The target is a Rieske domain-containing protein from Chryseobacterium.

Target sequence: MASWEEIKEGEAKVIKHEGESFAVYKEKEGKIHVLKSTCPHVHCEVRWNSAELSWDCPCHGSRFNVNGKMLTGPTVKDLQRIDIEEGE

Starting binder sequence: SLRAEMERLVAESLRSVLEYFRNDPEYRHMLRSPEFRRQLKAAMRNFIRMNFPDISERIRRRFYRRSDEMADYYIAEYAQ

Computed backbone of the complex, before any changes:
């Protein structure tokens, strides 16, 4: 039901759906990356950093790439990736 | 003051992070890692950028220097 289609290519947005927040980035080629938007350490909501193409936590400064991999600590956990095309 | 508020927020963030690492047997060794120290300083600078976006570049540089000092202080305290 959440619509990632409203996001333009090259843009990112935090989308709320049924009480949860998702960090969504759409590549220029159209591929969509959906991450859980809460930092695993203290559950703050990450914010998009368009200059660095990263999701940044405002509570302790951690940064994550578009796949949810940690770029800058101090957290040791990645953001959870939500696979929307994971199927056979 | 603005500086006092910055120091309070940075200290709060540093304590939260360092307690997390100290209390986890898998990760507490990182408190003695030069890489972790560098990453923590970079994270606190990013924290200041995000929480004090409207300060001048001169004030921001002073805040960065101070947060680097605070990180060194708290790491030494928590690594004992």
């Amino acid at each position: 039901m959440a619509s990632w289609e409203e996001i333009k290519e090259g843009e990112a947005k935090v989308i709320k759906h049924e009480g949860e927040s998702f960090a969504v980035y759409k590549e220029k080629e159209g591929k969509i990356h959906v991450l859980k938007s809460t930092c695993p350490h203290v559950h703050c909501e990450v914010r998009w950093n368009s200059a660095e193409l990263s999701w940044d936590c405002p509570c302790h400064g951690s940064r994550f790439n578009v796949n949810g991999k940690m770029l800058t600590g101090p957290t040791v956990k990645d953001l959870q990736r939500i696979d929307i095309e994971e199927g056979e | 003051s603005l500086r006092a508020e910055m120091e309070r927020l940075v200290a709060e963030s540093l304590r939260s992070v360092l307690e997390y690492f100290r209390n986890d047997p898998e990760y507490r060794h990182m408190l003695r890692s030069p890489e972790f120290r560098r990453q923590l300083k970079a994270a606190m600078r990013n924290f200041i950028r995000m929480n004090f976006p409207d300060i001048s570049e001169r004030i921001r540089r002073r805040f960065y220097r101070r947060s680097d000092e605070m990180a060194d202080y708290y790491i030494a305290e928590y690594a004992q």

Every structure here, and every gain, loss or lack of change, is a computed estimate rather than a measurement.

## Asparagine at 47

What happens on changing the binder's phenylalanine 47 to asparagine, in helix 3? The starting design, our first incumbent, has no reliable placement on the target, so Phe47 has no known partners.

The substitution is computed to be unfavorable. The mutant cannot be placed reliably either, leaving no contacts to explain why.

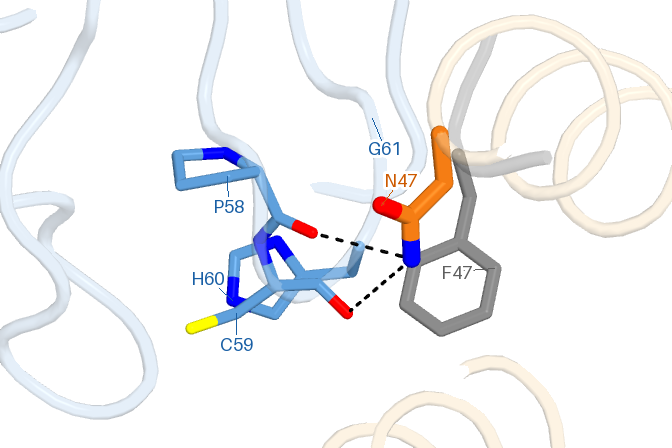
Phenylalanine 47 to asparagine, with the old side chain in gray, the new one in orange, and target Pro58, Cys59, His60 and Gly61 in blue. In every panel, a dashed line is a polar contact in that particular model; the text goes by what most predictions agree on, which may be fewer bonds.

## Alanine at 50

Does it help to trim methionine 50 to alanine? What this helix 3 methionine touches in the incumbent is unknown.

The shorter side chain is computed to be unfavorable. Lost hydrophobic surface could be responsible, but with the docking still uncertain, that is a guess.

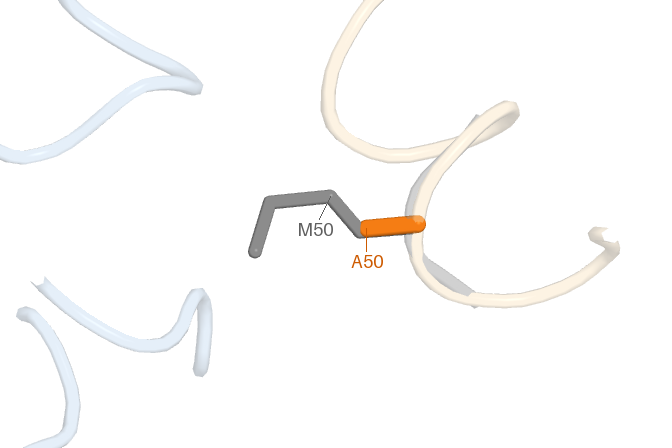
Methionine 50 to alanine, with the old binder overlaid on the new pose and no target residue close enough to draw.

## Phenylalanine at 50

What about taking the same methionine 50 to phenylalanine, replacing a flexible chain with a rigid ring?

This too is computed to be unfavorable. No trustworthy binding mode emerges, and extra hydrophobic bulk here seems insufficient to create one.

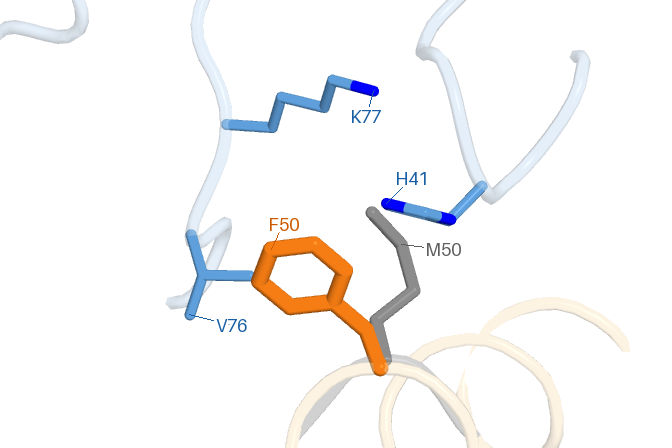
Methionine 50 to phenylalanine near target His41, Val76 and Lys77, with the old binder overlaid on the new pose.

## Glutamate at 20, glutamine at 44

How does the binder respond to tyrosine 20 to glutamate in helix 1, plus methionine 44 to glutamine in helix 3? Neither original residue has dependable contacts.

The pair is computed to be roughly neutral and is not kept. Glu20 rests against target His41 and Gln44 grazes target His60, but these contacts bring no clear advantage.

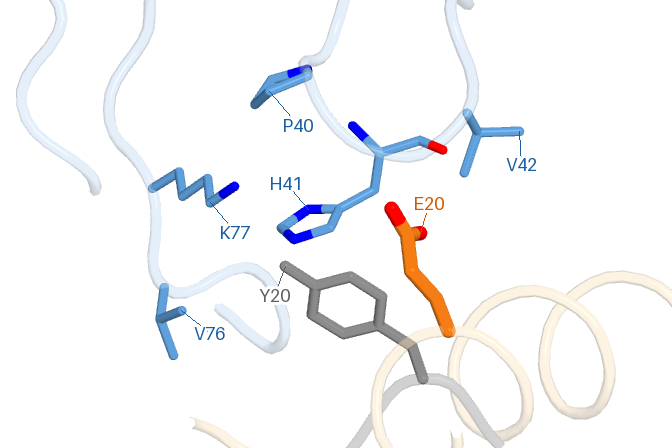
Tyrosine 20 to glutamate, with target Pro40, His41, Val42, Val76 and Lys77.

## Lysine at 27

What does a positive charge do in a binder loop, through tyrosine 27 to lysine? The tyrosine's partners are unresolved in the incumbent.

Lysine is computed to be unfavorable. The binder's position remains in doubt, so the lost ring and the added charge are both possible causes.

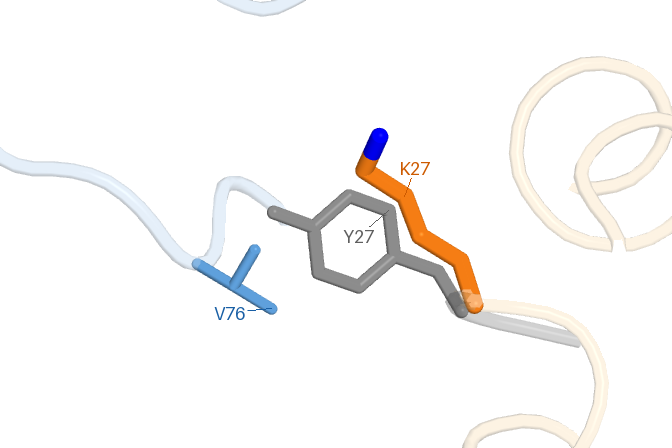
Tyrosine 27 to lysine near target Val76, with the old binder overlaid on the new pose.

## Valine at 20, proline at 51

What comes of pairing tyrosine 20 to valine, in helix 1, with asparagine 51 to proline, in helix 3? No contacts can be assigned to either old residue.

Together they are computed to be unfavorable, and the docking stays unsettled. Valine is a poor helix former and proline lacks a backbone hydrogen bond donor, so either might disturb its helix.

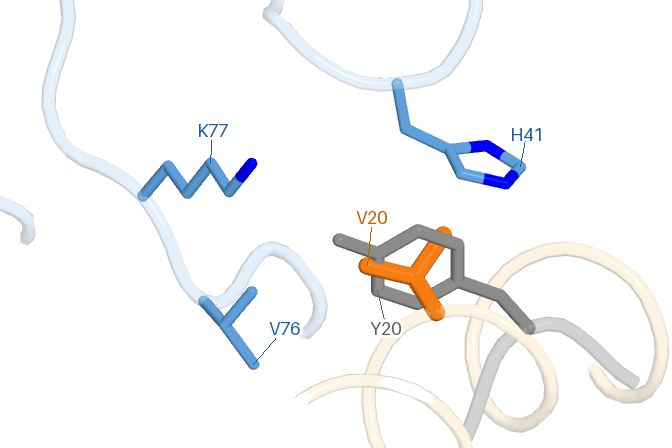
Tyrosine 20 to valine, with target His41, Val76 and Lys77.

## Leucine at 50

How does methionine 50 to leucine fare? This keeps roughly the size and greasiness of a residue whose partners are still undefined.

Even this conservative swap is computed to be unfavorable, again without a credible placement. Alanine, phenylalanine and leucine all trail methionine, hinting that its long, flexible shape matters.

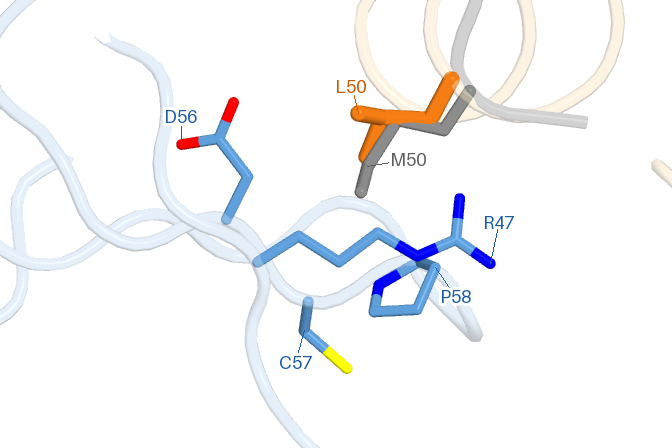
Methionine 50 to leucine, with target Arg47, Asp56, Cys57 and Pro58.

## Alanine at 16, isoleucine at 43

Is there anything to gain from serine 16 to alanine in helix 1, with alanine 43 to isoleucine in helix 3? Both add hydrophobicity at positions with no established contacts.

The combination is computed to be unfavorable, and the starting design remains the incumbent. The modelled complex is too uncertain to implicate either substitution.

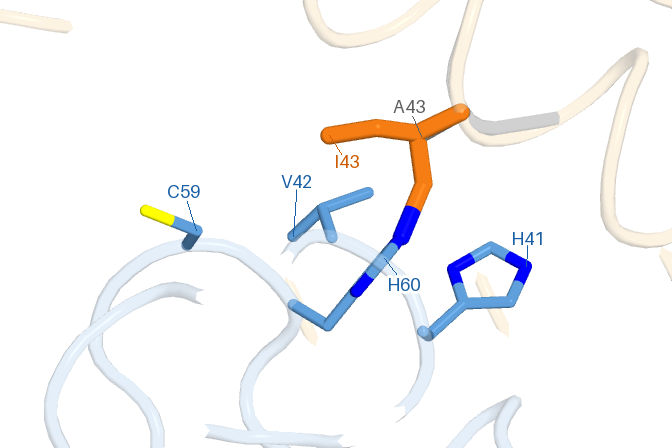
Alanine 43 to isoleucine near target His41, Val42, Cys59 and His60, with the old binder overlaid on the new pose.

## Glycine at 43

What if helix 3 loses a single methyl group, through alanine 43 to glycine? Ala43 has no defined place against the target.

The effect is computed to be strongly favorable, and this mutant becomes the incumbent. The binder now docks convincingly, with Gly43 just brushing target His60, Gly61, Thr72, Gly73 and Pro74. Glycine usually costs a helix some stability, so the likely compensation is fit: without a side chain here, helix 3 can lie close against two target loops.

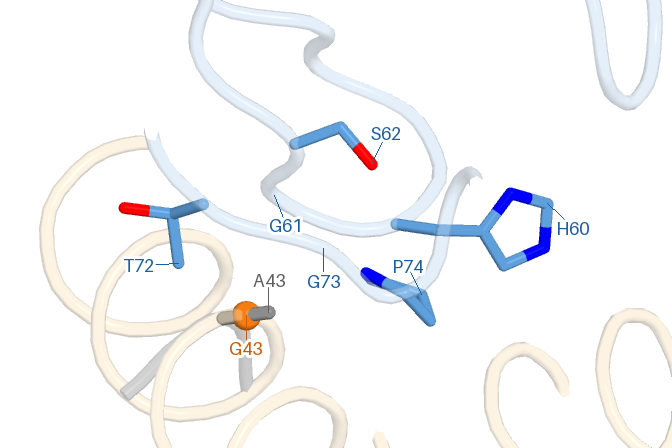
Alanine 43 to glycine, with target His60 through Ser62 and Thr72 through Pro74.

## Phenylalanine at 40

With Gly43 in place, what does leucine 40 to phenylalanine do? Leu40, in helix 3, sits against target Pro74.

The larger residue is computed to be strongly unfavorable. Phe40 still meets Pro74, but binder Gln39 loses its packing against target Gly73. The ring may nudge the helix away from that loop.

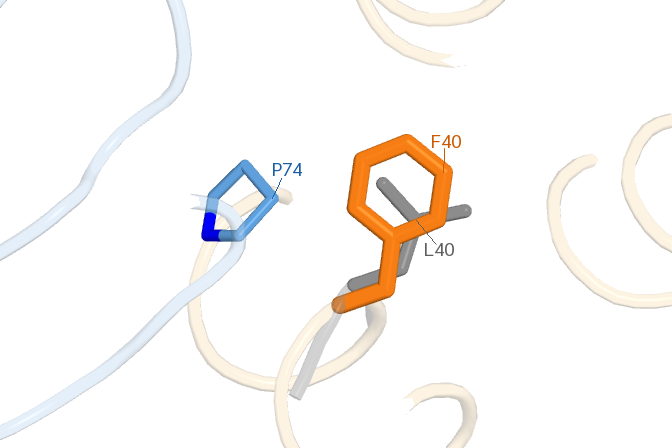
Leucine 40 to phenylalanine, beside target Pro74.

## Leucine at 43

Can glycine 43 to leucine make more of the light contacts around target Gly61 and Gly73?

Leucine is computed to be highly unfavorable, and the binder no longer has a dependable position. Glycine's light touch probably reflects a tight approach with no cavity to fill.

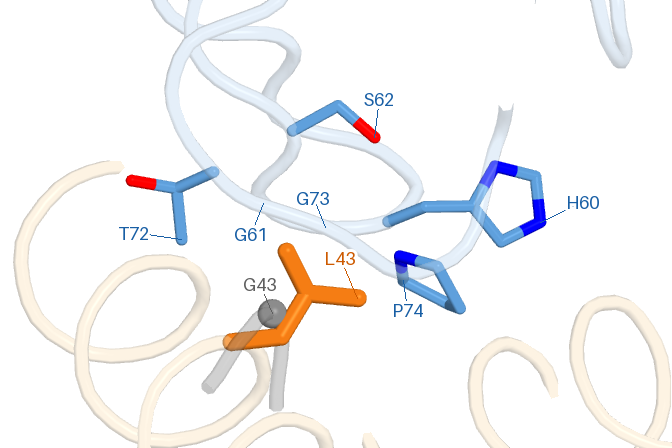
Glycine 43 to leucine, with target His60 through Ser62 and Thr72 through Pro74.

## Glutamate at 20, tryptophan at 36

What follows from combining tyrosine 20 to glutamate with phenylalanine 36 to tryptophan? In the incumbent, Tyr20 leans on target His41, while Phe36, in helix 3, only skims target Pro74.

This pair is computed to be favorable, and both substitutions join Gly43 in the new incumbent. Trp36 packs against Pro74 and hydrogen bonds to its backbone, while Glu20 keeps the contact with His41. Elsewhere on the binder, Phe21 takes over from Val17 in touching His41, and Gln39 stops packing against target Gly73.

Tryptophan offers a broader ring and an NH donor that phenylalanine lacks, which plausibly suits a proline and its carbonyl. Still, the two substitutions arrive together, so neither can claim the gain alone.

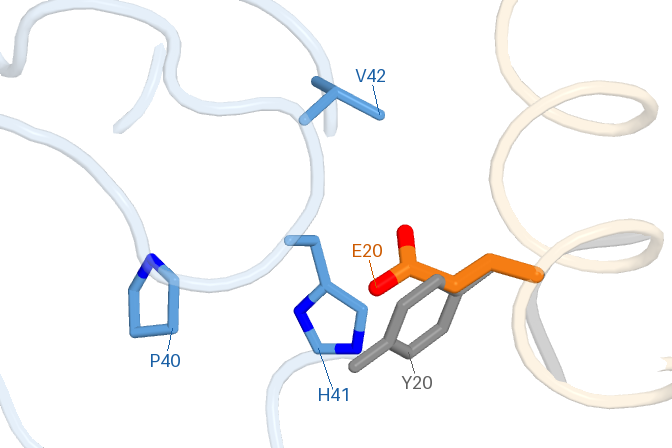
Tyrosine 20 to glutamate, with target Pro40, His41 and Val42.

## Phenylalanine at 27, alanine at 43

How much do a hydroxyl and a methyl matter, in tyrosine 27 to phenylalanine plus glycine 43 to alanine? Loop residue Tyr27 lies against target Val76 and Lys77, and Gly43 skims the loops carrying target Gly61 and Gly73.

The double mutant is computed to be strongly unfavorable. Phe27 keeps both partners, and Ala43 presses on Gly61. Crowding by the methyl would agree with the earlier gain from removing it, though the lost hydroxyl may also contribute.

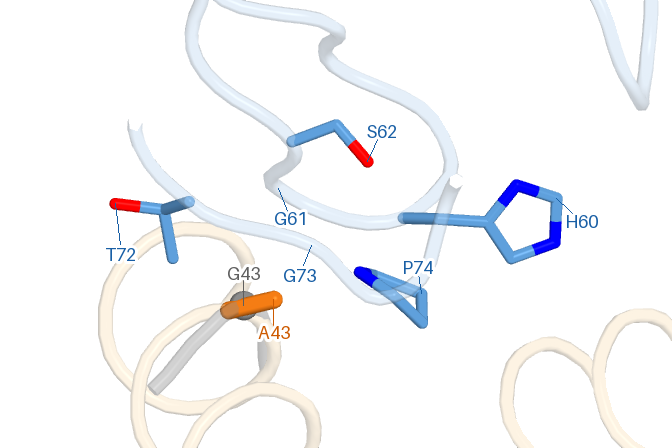
Glycine 43 to alanine, with target His60 through Ser62 and Thr72 through Pro74.

## Leucine at 17, phenylalanine at 36

What about valine 17 to leucine, alongside a return of tryptophan 36 to phenylalanine? Val17, in helix 1, contacts target His60 and Pro74, and Trp36 holds Pro74 through packing and a hydrogen bond.

These substitutions are computed to be unfavorable. Leu17 additionally reaches target His41 and binder Gln39 regains its packing on target Gly73, but Phe36 meets Pro74 without the hydrogen bond. Losing that bond may outweigh the added packing, although leucine could carry its own cost.

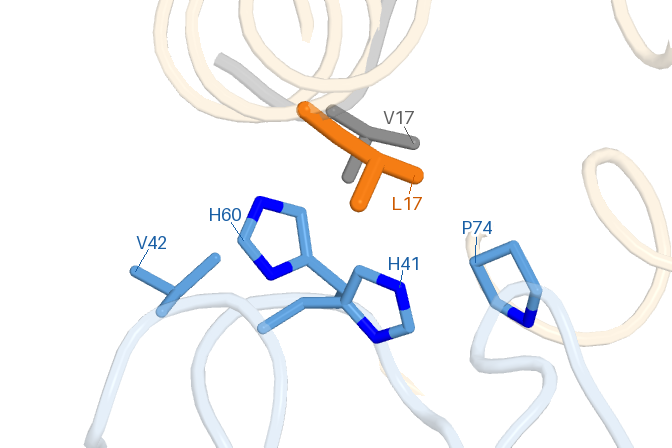
Valine 17 to leucine, with target His41, Val42, His60 and Pro74.

## Serine at 43

Would a small polar side chain suit helix 3, through glycine 43 to serine? The glycine makes only glancing contact with target His60, Gly61 and Thr72 through Pro74.

Serine is computed to be unfavorable by a wide margin. It hydrogen bonds to the His60 backbone and packs against Gly61, and binder Glu20 gains a hydrogen bond to target His41. However, binder Gln39 loses its bond to the backbone of target Gly73. As with alanine and leucine, the side chain probably props the helix away from the target, at a cost the new bonds do not repay.

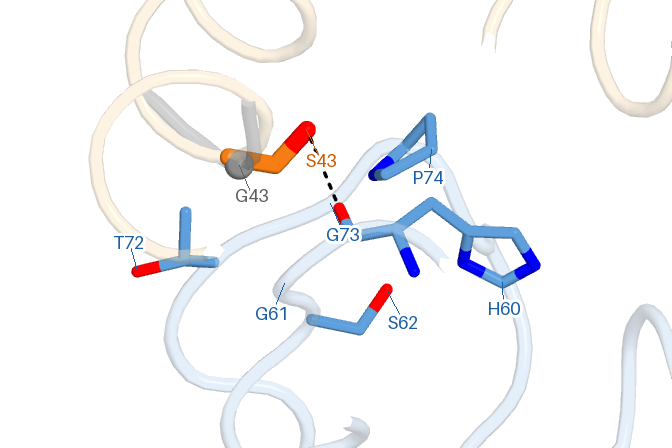
Glycine 43 to serine, with target His60 through Ser62 and Thr72 through Pro74.

## Alanine at 13, aspartate at 47

What is the effect of serine 13 to alanine together with phenylalanine 47 to aspartate? Ser13, in helix 1, hydrogen bonds to target His60 and the backbone of target Cys59. Binder Phe47 covers those same residues and target Pro58.

The result is computed to be highly unfavorable, and reliable docking is lost. Alanine cannot make serine's side-chain bonds, and aspartate puts a charge where a nonpolar ring was packed. Either could undo the fit against this loop.

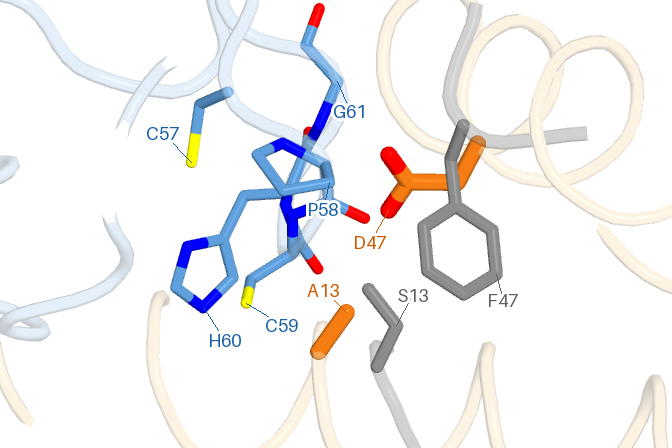
Phenylalanine 47 to aspartate and serine 13 to alanine, with target Cys57 through Gly61.

## Leucine at 39, tyrosine at 49

How does helix 3 take glutamine 39 to leucine and arginine 49 to tyrosine? Gln39 hydrogen bonds to the backbone of target Gly73, and Arg49 forms a salt bridge with target Asp56.

Jointly, they are computed to be strongly unfavorable. Leu39 merely grazes target Thr72, Gly73 and Pro74, and Tyr49 finds no lasting partner. The likely cause is polar interactions lost with little packing in return, though each substitution's share is unknown.

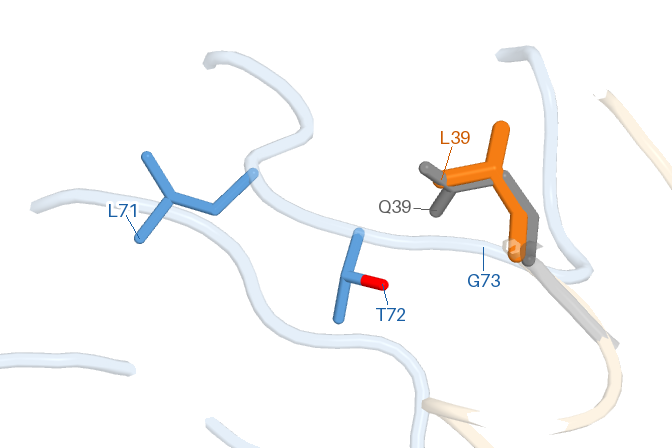
Glutamine 39 to leucine, with target Leu71, Thr72 and Gly73.

## Phenylalanine at 42

What does added bulk do in alanine 42 to phenylalanine? Ala42, next to Gly43 in helix 3, lightly touches target Thr72.

The change is computed to be essentially neutral, so the incumbent stays. Phe42 makes no persistent target contact, suggesting that the ring points away from the interface.

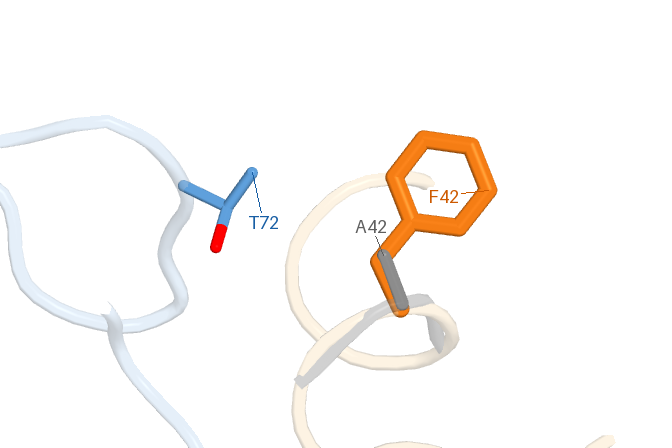
Alanine 42 to phenylalanine, beside target Thr72.

## Proline at 57

Does glutamate 57 to proline, in helix 4, make a difference? Binder Glu57 has no regular partner on the target.

Proline is computed to be about neutral and is not adopted. It has no regular partner either, and its place outside the interface may explain the tolerance.

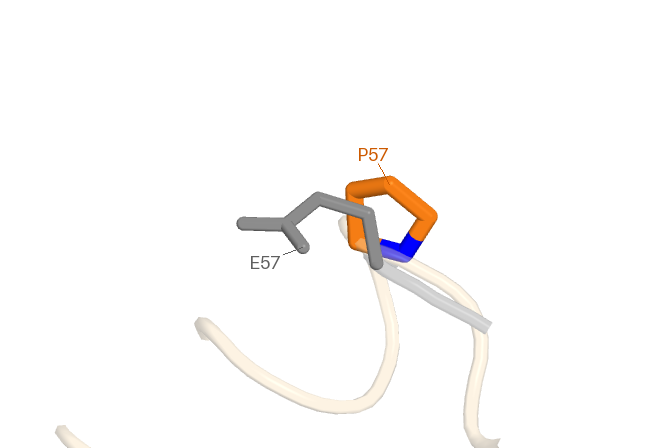
Glutamate 57 to proline, with no target residue close enough to draw.

## What this target wants

The best design carries alanine 43 to glycine, tyrosine 20 to glutamate and phenylalanine 36 to tryptophan. Relative to the start, this set is computed to be strongly favorable, with a confidently predicted interface.

Final binder sequence: SLRAEMERLVAESLRSVLEEFRNDPEYRHMLRSPEWRRQLKAGMRNFIRMNFPDISERIRRRFYRRSDEMADYYIAEYAQ

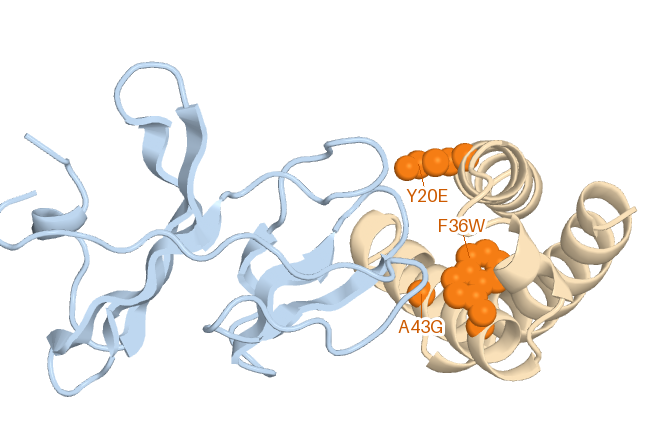
The whole final complex, with the target in pale blue, the binder in pale orange, and side chains that differ from the start as orange spheres.

Above all, the predictions favor glycine at binder position 43, where helix 3 passes target Gly61 and Gly73. Around target Pro74, they favor the aliphatic Val17 and Leu40, with Trp36 and Gln39 offering hydrogen bonds to the target's backbone.

At the target loop from Pro58 to His60, the preferred design supplies a small hydroxyl in Ser13, an aromatic ring in Phe47 and a flexible hydrophobic chain in Met50. Polar Asn46 and positively charged Arg49 engage target Asp56, while Glu20, Phe21 and Tyr27 cover the patch formed by target His41, Val76 and Lys77. Several of these preferences rest on paired substitutions or modelled contacts alone, so they are less certain than the glycine.

The predictions argue against even a small side chain at 43, a bulky ring at 40, and substitutions that strip away the polar contacts. They favor a close fit of helix 3 over extra contacts that appear to crowd it.